# Fitting a nanobody to Thermocrinis UspA

How does a binder cover an oily surface that has polar groups scattered along its edges? Nonpolar side chains need close-fitting partners, while polar ones need compensation for any water they give up. That was the problem posed by this site on the universal stress protein UspA from Thermocrinis.

The target: MFNRILVGLDGSPTSWSAVHYAFEFGKGLDVPVVGIHVIDERFLEEGFLEDIAGVLGFNYYAGISGKLKEFFEEQASVLLDEFLALGRSKGVKVSSYQSTGKPYHVILAQADPEDLIMLGKKSHKPVSGFLLGSTTEVVARRSPCPVFVAVEQKKDIKKICVAYNGSEPSKRALHMGKLIGKLFDGEVYAVHVGEGDLSAEVGEGVRYVRLSGIPEEKLVEYSKDMDLMLLGAFSKGRIMELFLGSVTTFVMHHTNIPLLLVK

The starting nanobody: QVQLVETGGGLVQAGGSLRLSCAASGNTFFIPSMGWFRQAPGKQRELVAAILPVGITGYADSVKGRFTISRDNTKGSVYLQMNSLKPEDTAVYYCAASYYFSLGLDYDYWGRGTQVTVSS

Predicted complex (target, then binder):
Amino acid sequence: MFNRILVGLDGSPTSWSAVHYAFEFGKGLDVPVVGIHVIDERFLEEGFLEDIAGVLGFNYYAGISGKLKEFFEEQASVLLDEFLALGRSKGVKVSSYQSTGKPYHVILAQADPEDLIMLGKKSHKPVSGFLLGSTTEVVARRSPCPVFVAVEQKKDIKKICVAYNGSEPSKRALHMGKLIGKLFDGEVYAVHVGEGDLSAEVGEGVRYVRLSGIPEEKLVEYSKDMDLMLLGAFSKGRIMELFLGSVTTFVMHHTNIPLLLVK
Amino acid sequence: QVQLVETGGGLVQAGGSLRLSCAASGNTFFIPSMGWFRQAPGKQRELVAAILPVGITGYADSVKGRFTISRDNTKGSVYLQMNSLKPEDTAVYYCAASYYFSLGLDYDYWGRGTQVTVSS
């Protein structure tokens, strides 16, 4: 299973939802949960601050980066103290880690293959044409371990669907889905969008569901009645980088339940 | 769950003033950035004003000198004082909040909006 859980925390409701899921997994597996907060170094760089001030019409003057750094450090300390207190109150083994840098890089540098990374899903609603890359998408692509992407609504995990097509990634996802089903006493569904009958492979205690149509669309539709969806990701030949397929990318952007990307 | 509730909209004559208020309910945890957006019929939603950490404020060129954003950190409320109103300020005004340290480039939560109508 997992030996440690790393949860990204930025104070948003989706990141706090990820924390609550992390506490449930951590307590159920009896493993430590590490709260990670990263101060994005770009927001401390004068050139970047000047660029966004020009685009967004903010009043900006040279030297404000030092004041922002102090503010962010103080707020990060408050945030992580709350995380630690909450985890301890729930009987979870917790610790924290804070750094300044590129969020995806800091998170990935902390991760081992036996970890579980948990992140909150971010809304992709840019204020202007100034588009920021998603930390969650970069981490999901490059992580050496599974990535859990939480949505704001925290729910008990009772209905678990696994996107299954008989491929090695989908078999690893199904195996993980069975373990999580046992952990939370939930029902496991192997959802196959495509031709053929794979019911013999899924094993006992798993409900095989076959759908016809466009895989990413059918998976999103089926997810509406589920509490968690598992997707297998390619890990073939390059343990350092994983390739997100078009199905996984579409599902990440269009579902409203937590996703677990199994590596 | 976070809800943002706007109040203070209404009908006003050109040259008049309104003060919009936005309160966060549900989750009272720290909110680093808040802003006001507006959308006129048939137009795209646009940023009107934002308030960020350490006294950083931003305004659309069309409202500079007439509108003032402020907030009460103890209540998690943000305000928009709108003076010298013009008919072109007529729109639905939305409050928005960002919980992460992105300096107002992305907003996570949005209110339902309040109508402001400026008659000539």
């Amino acid at each position: 299973m997992f030996n440690r859980i790393l949860v990204g925390l930025d104070g948003s409701p989706t990141s706090w939802s990820a924390v609550h899921y992390a506490f449930e997994f951590g307590k159920g597996l009896d493993v430590p949960v590490v709260g990670i907060h990263v101060i994005d170094e770009r927001f401390l760089e004068e050139g970047f601050l000047e660029d966004i001030a020009g685009v967004l019409g903010f009043n900006y003057y040279a030297g404000i980066s030092g004041k922002l750094k102090e503010f962010f450090e103080e707020q990060a300390s408050v945030l992580l103290d709350e995380f630690l207190a909450l985890g301890r109150s729930k009987g979870v083994k917790v610790s924290s880690y804070q750094s300044t840098g590129k969020p995806y890089h800091v998170i990935l540098a902390q991760a081992d293959p036996e970890d579980l990374i948990m992140l909150g899903k971010k809304s992709h609603k840019p204020v202007s044409g100034f588009l920021l890359g998603s930390t969650t998408e970069v981490v999901a692509r490059r992580s050496p371990c599974p990535v859990f992407v939480a949505v704001e609504q925290k729910k008990d995990i009772k209905k678990i669907c696994v996107a299954y097509n008989g491929s090695e990634p989908s078999k690893r996802a199904l195996h993980m889905g069975k373990l999580i089903g046992k952990l939370f006493d939930g029902e496991v569904y192997a959802v196959h969008v495509g031709e053929g009958d794979l019911s013999a492979e899924v094993g006992e205690g798993v409900r095989y569901v076959r759908l016809s149509g466009i895989p990413e669309e059918k998976l999103v539709e089926y997810s509406k009645d589920m509490d968690l969806m598992l997707l297998g990701a390619f890990s073939k030949g390059r343990i350092m980088e994983l390739f997100l397929g078009s199905v996984t990318t579409f599902v990440m952007h269009h579902t409203n339940i937590p996703l677990l990307l199994v590596k | 769950q976070v809800q943002l509730v706007e109040t203070g909209g209404g009908l006003v004559q050109a040259g008049g003033s309104l003060r919009l208020s936005c309160a966060a309910s549900g989750n009272t945890f720290f909110i680093p950035s808040m802003g006001w957006f507006r959308q006129a019929p048939g137009k795209q939603r646009e940023l009107v004003a934002a308030i960020l950490p350490v006294g950083i404020t931003g305004y659309a060129d069309s409202v500079k000198g007439r509108f003032t954003i402020s907030r009460d950190n103890t209540k998690g409320s943000v305000y928009l004082q709108m003076n010298s109103l013009k008919p072109e300020d007529t729109a639905v005004y939305y409050c928005a909040a960002s919980y992460y340290f992105s300096l107002g480039l992305d907003y996570d939560y949005w209110g339902r909006g309040t109508q402001v109508t400026v008659s000539s």

Numbering runs sequentially along each chain, without an antibody scheme. All structures and binding effects here were computed, and would need experiments to confirm them. Each round altered the best binder so far, the incumbent.

## The edges of the site

We began with Asp106 to Glu and Tyr109 to Ser, in the binder's CDR3. Asp106 had grazed target Ser123 and Lys125, and Tyr109 had rested on Pro13. The model returned essentially unaltered binding, so the starting design stayed. Glu106 reached target Leu132 and formed a salt bridge with Lys122, while Ser109 made no lasting contact. Gain and loss may have cancelled.

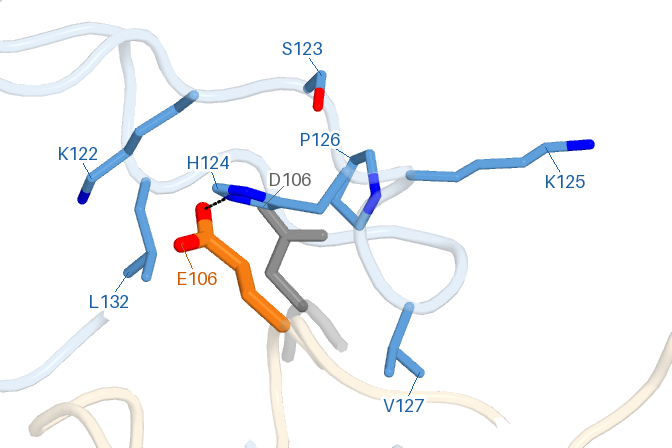
Asp106 to Glu near target Lys122 and Leu132, with the old side chain gray, the new one orange and target residues blue. The close-ups each come from a single predicted structure, whose polar contacts are dashed; a bond that most other predictions lack is treated as absent in the text.

Next came Pro32 to Asn in CDR1 and Thr57 to Phe in CDR2. Pro32 had no steady partner, and Thr57 shared a backbone hydrogen bond with target Asn59. As a result of the pair, predicted affinity was gained, and this became the incumbent. Asn32 met target Phe71, while Phe57 kept the backbone bond and added packing and further hydrogen bonding to Asn59. Either substitution could have been responsible.

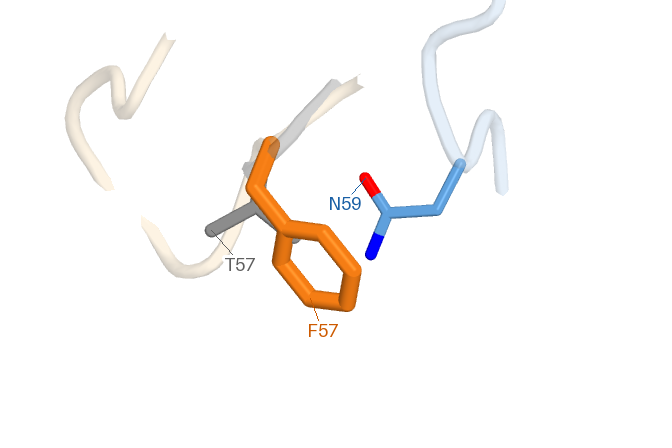
Thr57 to Phe beside target Asn59.

Tyr99 to Val replaced a CDR3 ring lying across target Gly11, Ser12 and Pro13. Compared with the incumbent, predicted affinity showed no real change, and Tyr99 stayed. Valine only brushed the target, but the binder's Tyr100 picked up Asp10, Gly11 and Leu79, perhaps compensating.

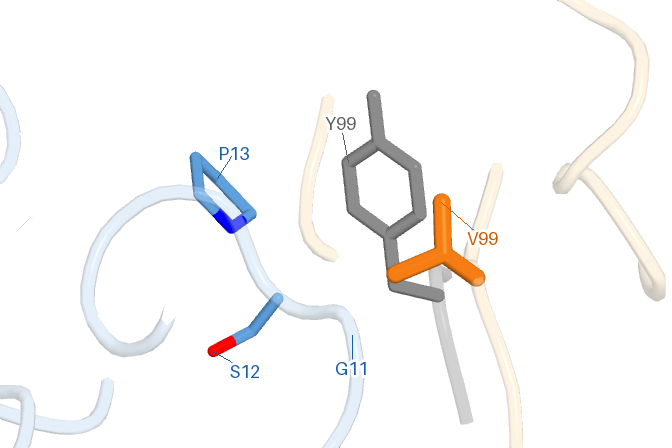
Tyr99 to Val beside target Gly11, Ser12 and Pro13.

## CDR2 and the neighbouring contacts

Gly58 to Asp gave a side chain to a binder position that had skimmed target Gly57 and Phe58. In simulations, the variant bound far less favorably. Asp58 touched target Leu56, the binder shifted, and its Ala50 and Leu52 left target Phe58. A carboxylate probably suited this tight, oily corner poorly.

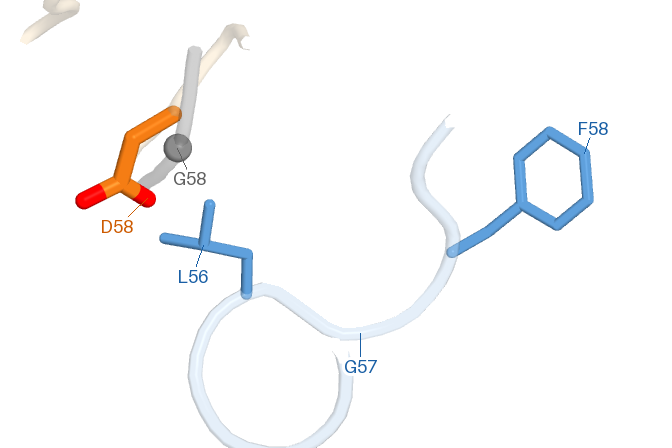
Binder Gly58 to Asp near target Leu56, Gly57 and Phe58.

The next round combined Pro53 to Thr in CDR2 with Leu103 to Ala in CDR3. The old residues had leaned on target Phe71 and Phe43, respectively. The computed verdict was much worsened binding. No reliable placement emerged, so new contacts could not be read. Losing proline's rigidity, leucine's bulk or both might explain it.

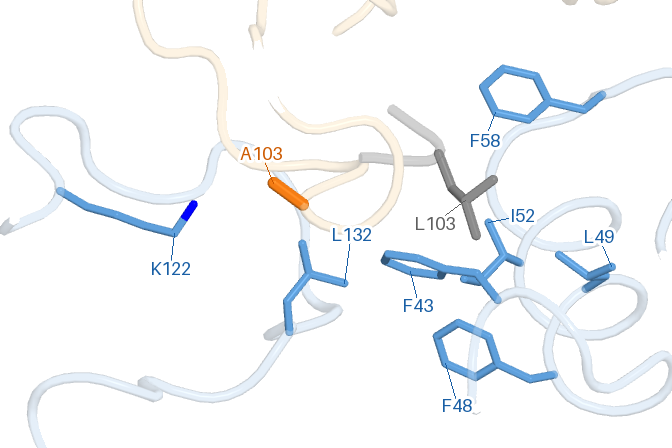
Leu103 to Ala, overlaid on the earlier pose, near target Phe43, Ile52 and Phe58.

With Leu52 to Ser and Asp108 to Glu, we changed binder residues that had touched target Phe58 and Pro13, respectively. Predicted affinity went down. The binder moved, Glu108 met target His124, and Ser52 found no steady partner. Stripping nonpolar cover from Phe58 was a plausible cost, though it was not tested alone.

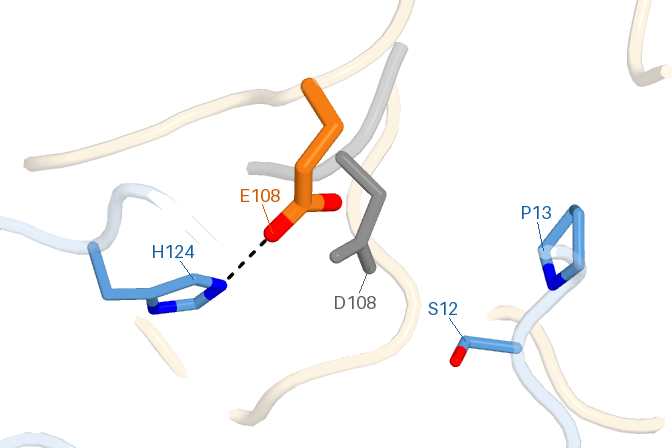
Asp108 to Glu near target Ser12, Pro13 and His124.

## CDR3 and its surroundings

Phe101 to Val shrank a CDR3 side chain that had sat against target Phe72. The model gave greatly improved binding, making this the new incumbent. Val101 contacted both Phe43 and Phe72. The binder resettled, its Phe30 gaining target Gly11 and Gln75, and its Asn32 trading Phe71 for a hydrogen bond to Gln75. The compact side chain apparently let neighbouring loops seat better.

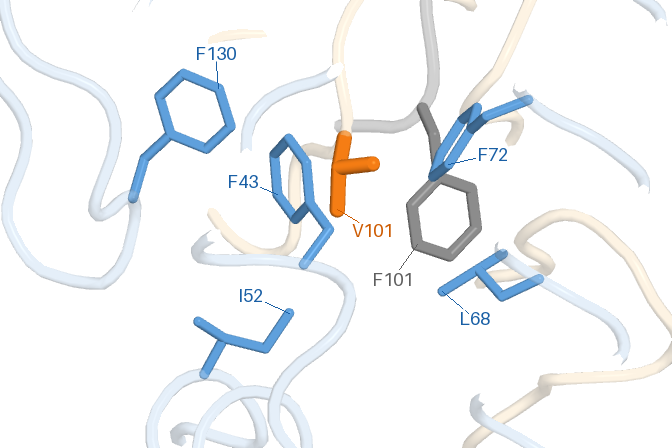
Phe101 to Val near target Phe43, Leu68 and Phe72.

We then tried Asn32 to Lys with Asp106 to Glu. Asn32 had bonded to target Gln75, and Asp106 now had no steady partner. Predicted affinity was neither gained nor lost, and the incumbent held. Lys32 kept the bond and packed against Phe71, Phe72 and Gln75, while Glu106 grazed Lys125. The binder's Phe30 lost Gln75, possibly offsetting the additions.

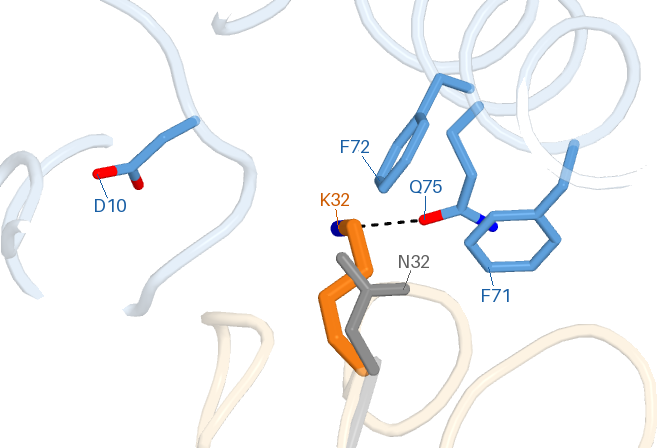
Asn32 to Lys near target Phe71, Phe72 and Gln75.

Asp106 to Val made that same unengaged position nonpolar. Against the incumbent, the variant showed a loss of predicted affinity. Val106 touched target His124, but the binder's Tyr100 lost Asp10 and Lys122, and Asn32 lost its bond to Gln75. The new contact seemed to come at the expense of established polar ones.

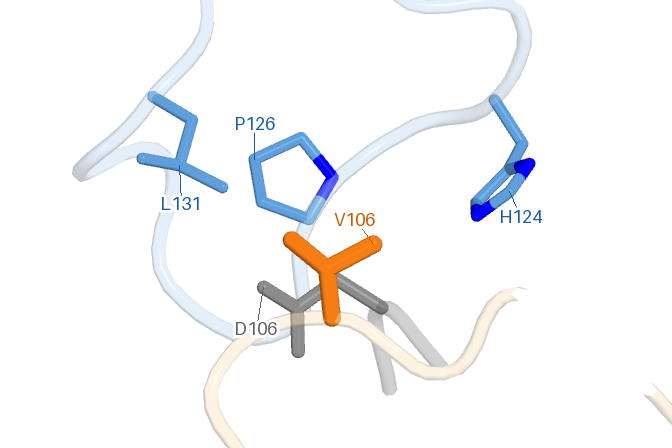
Asp106 to Val near target His124 and Pro126, with the old binder overlaid on the new pose.

Over in CDR2, Ala50 to Leu enlarged a residue that had lightly brushed target Leu56 and Phe58. The modelled variant bound less favorably. Leu50 packed against Leu56, while the binder's Tyr100 lost target His124. Those contacts did not clearly explain the decline.

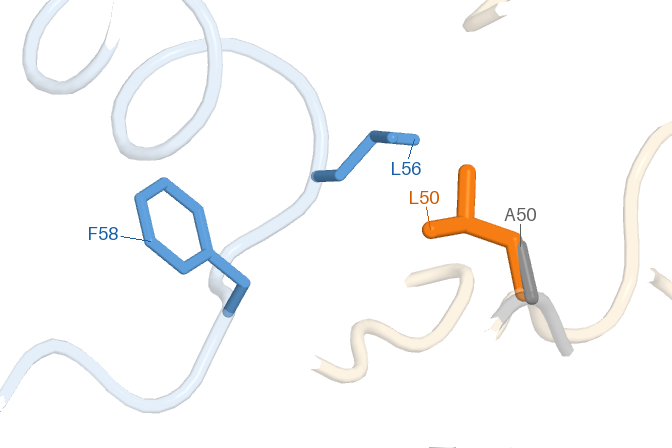
Ala50 to Leu beside target Leu56 and Phe58.

## The helix face and adjoining loops

Phe30 to Thr removed a CDR1 ring that had spanned target Gly11, Gln75, Val78 and Leu79. The computed verdict was sharply worsened binding. Thr30 held nothing steadily, the binder shifted, and its Tyr100 lost target Asp10, Lys122 and His124. Threonine was probably too small to bridge helix and loop.

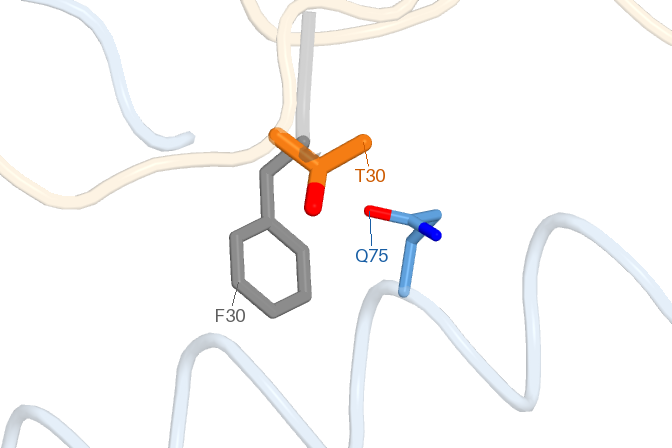
Phe30 to Thr near target Gln75, with the old binder overlaid on the new pose.

Asp106 to Tyr put a large ring where aspartate had made no lasting contact. Predicted affinity fell steeply. Tyr106 lay against target Pro126, and the binder's Tyr100 lost His124. Taken with valine and glutamate, this suggested a preference for acid beside the target's lysine-bearing loop, although the contacts hardly explained so large a drop.

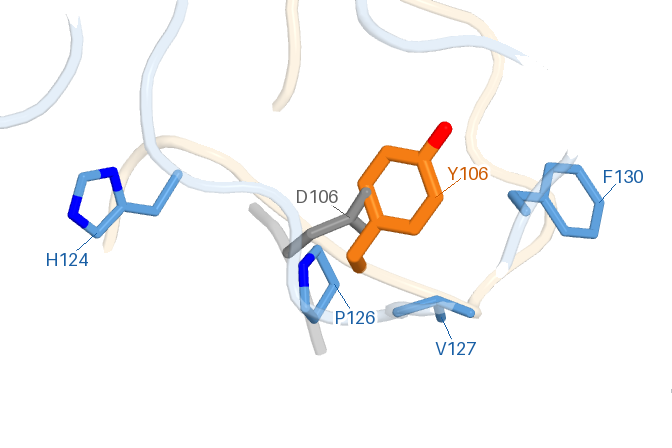
Asp106 to Tyr near target His124, Pro126 and Val127.

Val101 to Tyr replaced the side chain nestled against target Phe43 and Phe72. The model gave severely impaired binding. Tyr101 only grazed Phe43, the pose changed, and the binder's Asn32 and Tyr100 lost their bonds to target Gln75 and Asp10. Like phenylalanine before it, tyrosine seemed too bulky here.

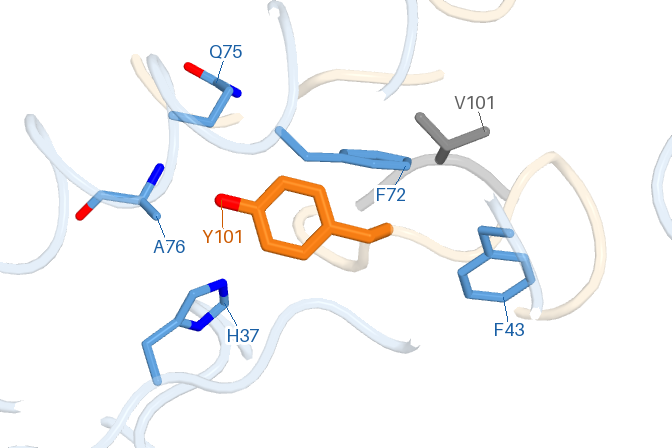
Val101 to Tyr near target Phe43 and Phe72, with the old binder overlaid on the new pose.

Another round paired Phe30 to Arg with Pro53 to Ile. Phe30 had covered target Gly11, Gln75, Val78 and Leu79, and Pro53 had touched Phe71. A great deal of predicted affinity was lost. The model could not place this binder with confidence. Charge on a largely nonpolar patch, or a reshaped CDR2, could have been the cause.

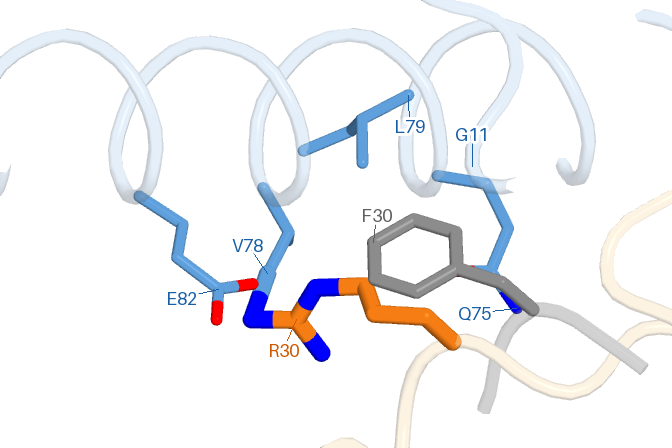
Phe30 to Arg near target Gln75, Val78 and Leu79.

## The CDR2 and CDR1 footholds

Phe57 to Asp came with Gly58 to Pro. The binder's Phe57 had packed and hydrogen-bonded against target Asn59, and its Gly58 had skimmed Leu56, Gly57 and Phe58. Compared with the incumbent, predicted affinity showed a large loss. The binder shifted, Pro58 met target Leu56 and Phe58, and Asp57 merely brushed Phe58. Losing the Asn59 bonds probably mattered, and both replacements of binder Gly58 hinted at little room there.

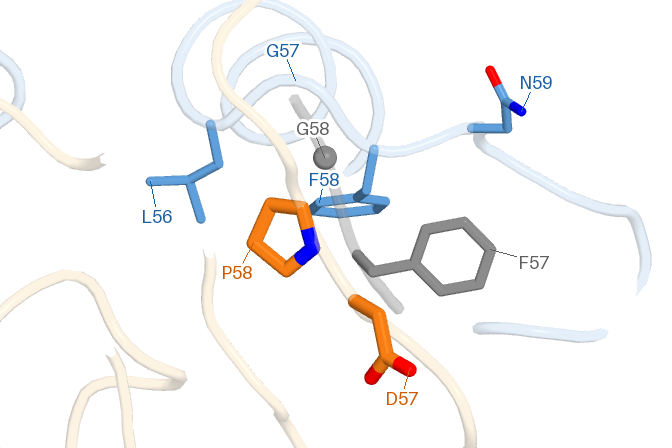
Binder Phe57 to Asp and Gly58 to Pro near target Leu56, Phe58 and Asn59.

Ile56 to Ser was joined by Phe57 to Leu. The binder's Ile56 had sat among target Leu49, Phe58, Ile64 and Leu68, while Phe57 held Asn59. In simulations, the variant bound much less favorably. Ser56 had no steady contact, Leu57 turned to target Phe58, and the shifted CDR2 lost backbone bonds to Asn59 and Tyr61. Emptying a hydrophobic pocket was a likely cost, though the substitutions were not separated.

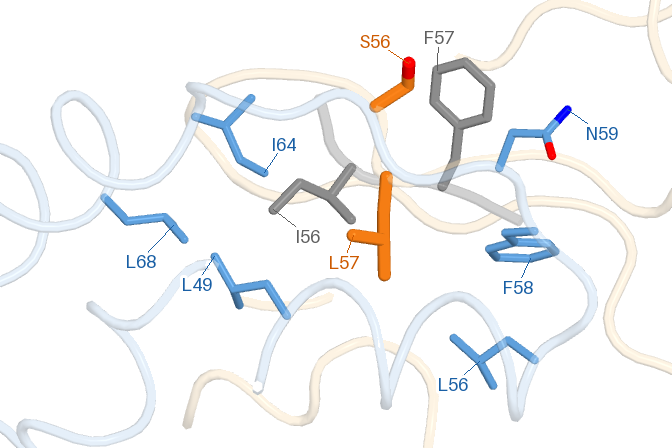
Binder Ile56 to Ser and Phe57 to Leu near target Leu49, Phe58, Asn59, Ile64 and Leu68.

Phe29 to Leu changed a CDR1 residue that had lain along target Glu74, Gln75 and Val78, its backbone bonded to Gln75. The computed verdict was worsened binding. Leu29 only skimmed Val78 and Glu82, and the bond was gone. A broad ring probably covered this helix better.

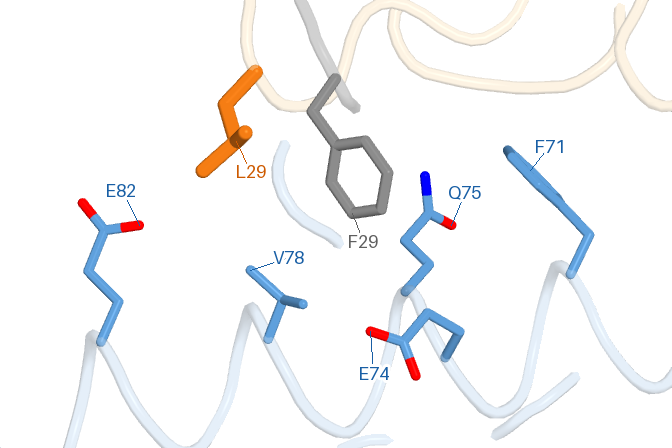
Phe29 to Leu near target Glu74, Gln75, Val78 and Glu82.

## What this target wants

The best design carried Pro32 to Asn, Thr57 to Phe and Phe101 to Val, and was predicted to bind far better than the starting nanobody.

Its sequence: QVQLVETGGGLVQAGGSLRLSCAASGNTFFINSMGWFRQAPGKQRELVAAILPVGIFGYADSVKGRFTISRDNTKGSVYLQMNSLKPEDTAVYYCAASYYVSLGLDYDYWGRGTQVTVSS

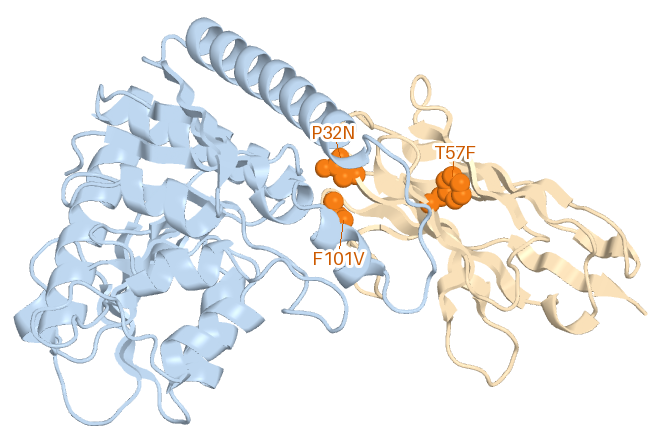
The whole final complex, with the target pale blue, the binder pale orange and the changed side chains as orange spheres.

The predictions favored aromatic rings at binder positions 29 and 30, against the target helix around Gln75 and Val78, and a compact nonpolar residue at 101, against Phe43 and Phe72. The better poses had binder position 32 hydrogen-bonded to target Gln75, and Tyr100 bonded to Asp10.

In CDR2, they favored nonpolar Leu52, Pro53 and Ile56, with Phe57 holding the backbone against target Asn59, and they favored keeping Leu103 in CDR3. That evidence came from paired substitutions, so individual credit remained uncertain.

Binder Tyr99 appeared more forgiving. The changes to avoid, by these predictions, were added bulk at binder positions 50, 58 and 101, and valine or tyrosine in place of the acid at 106. A new contact was worth little when established ones were lost alongside it.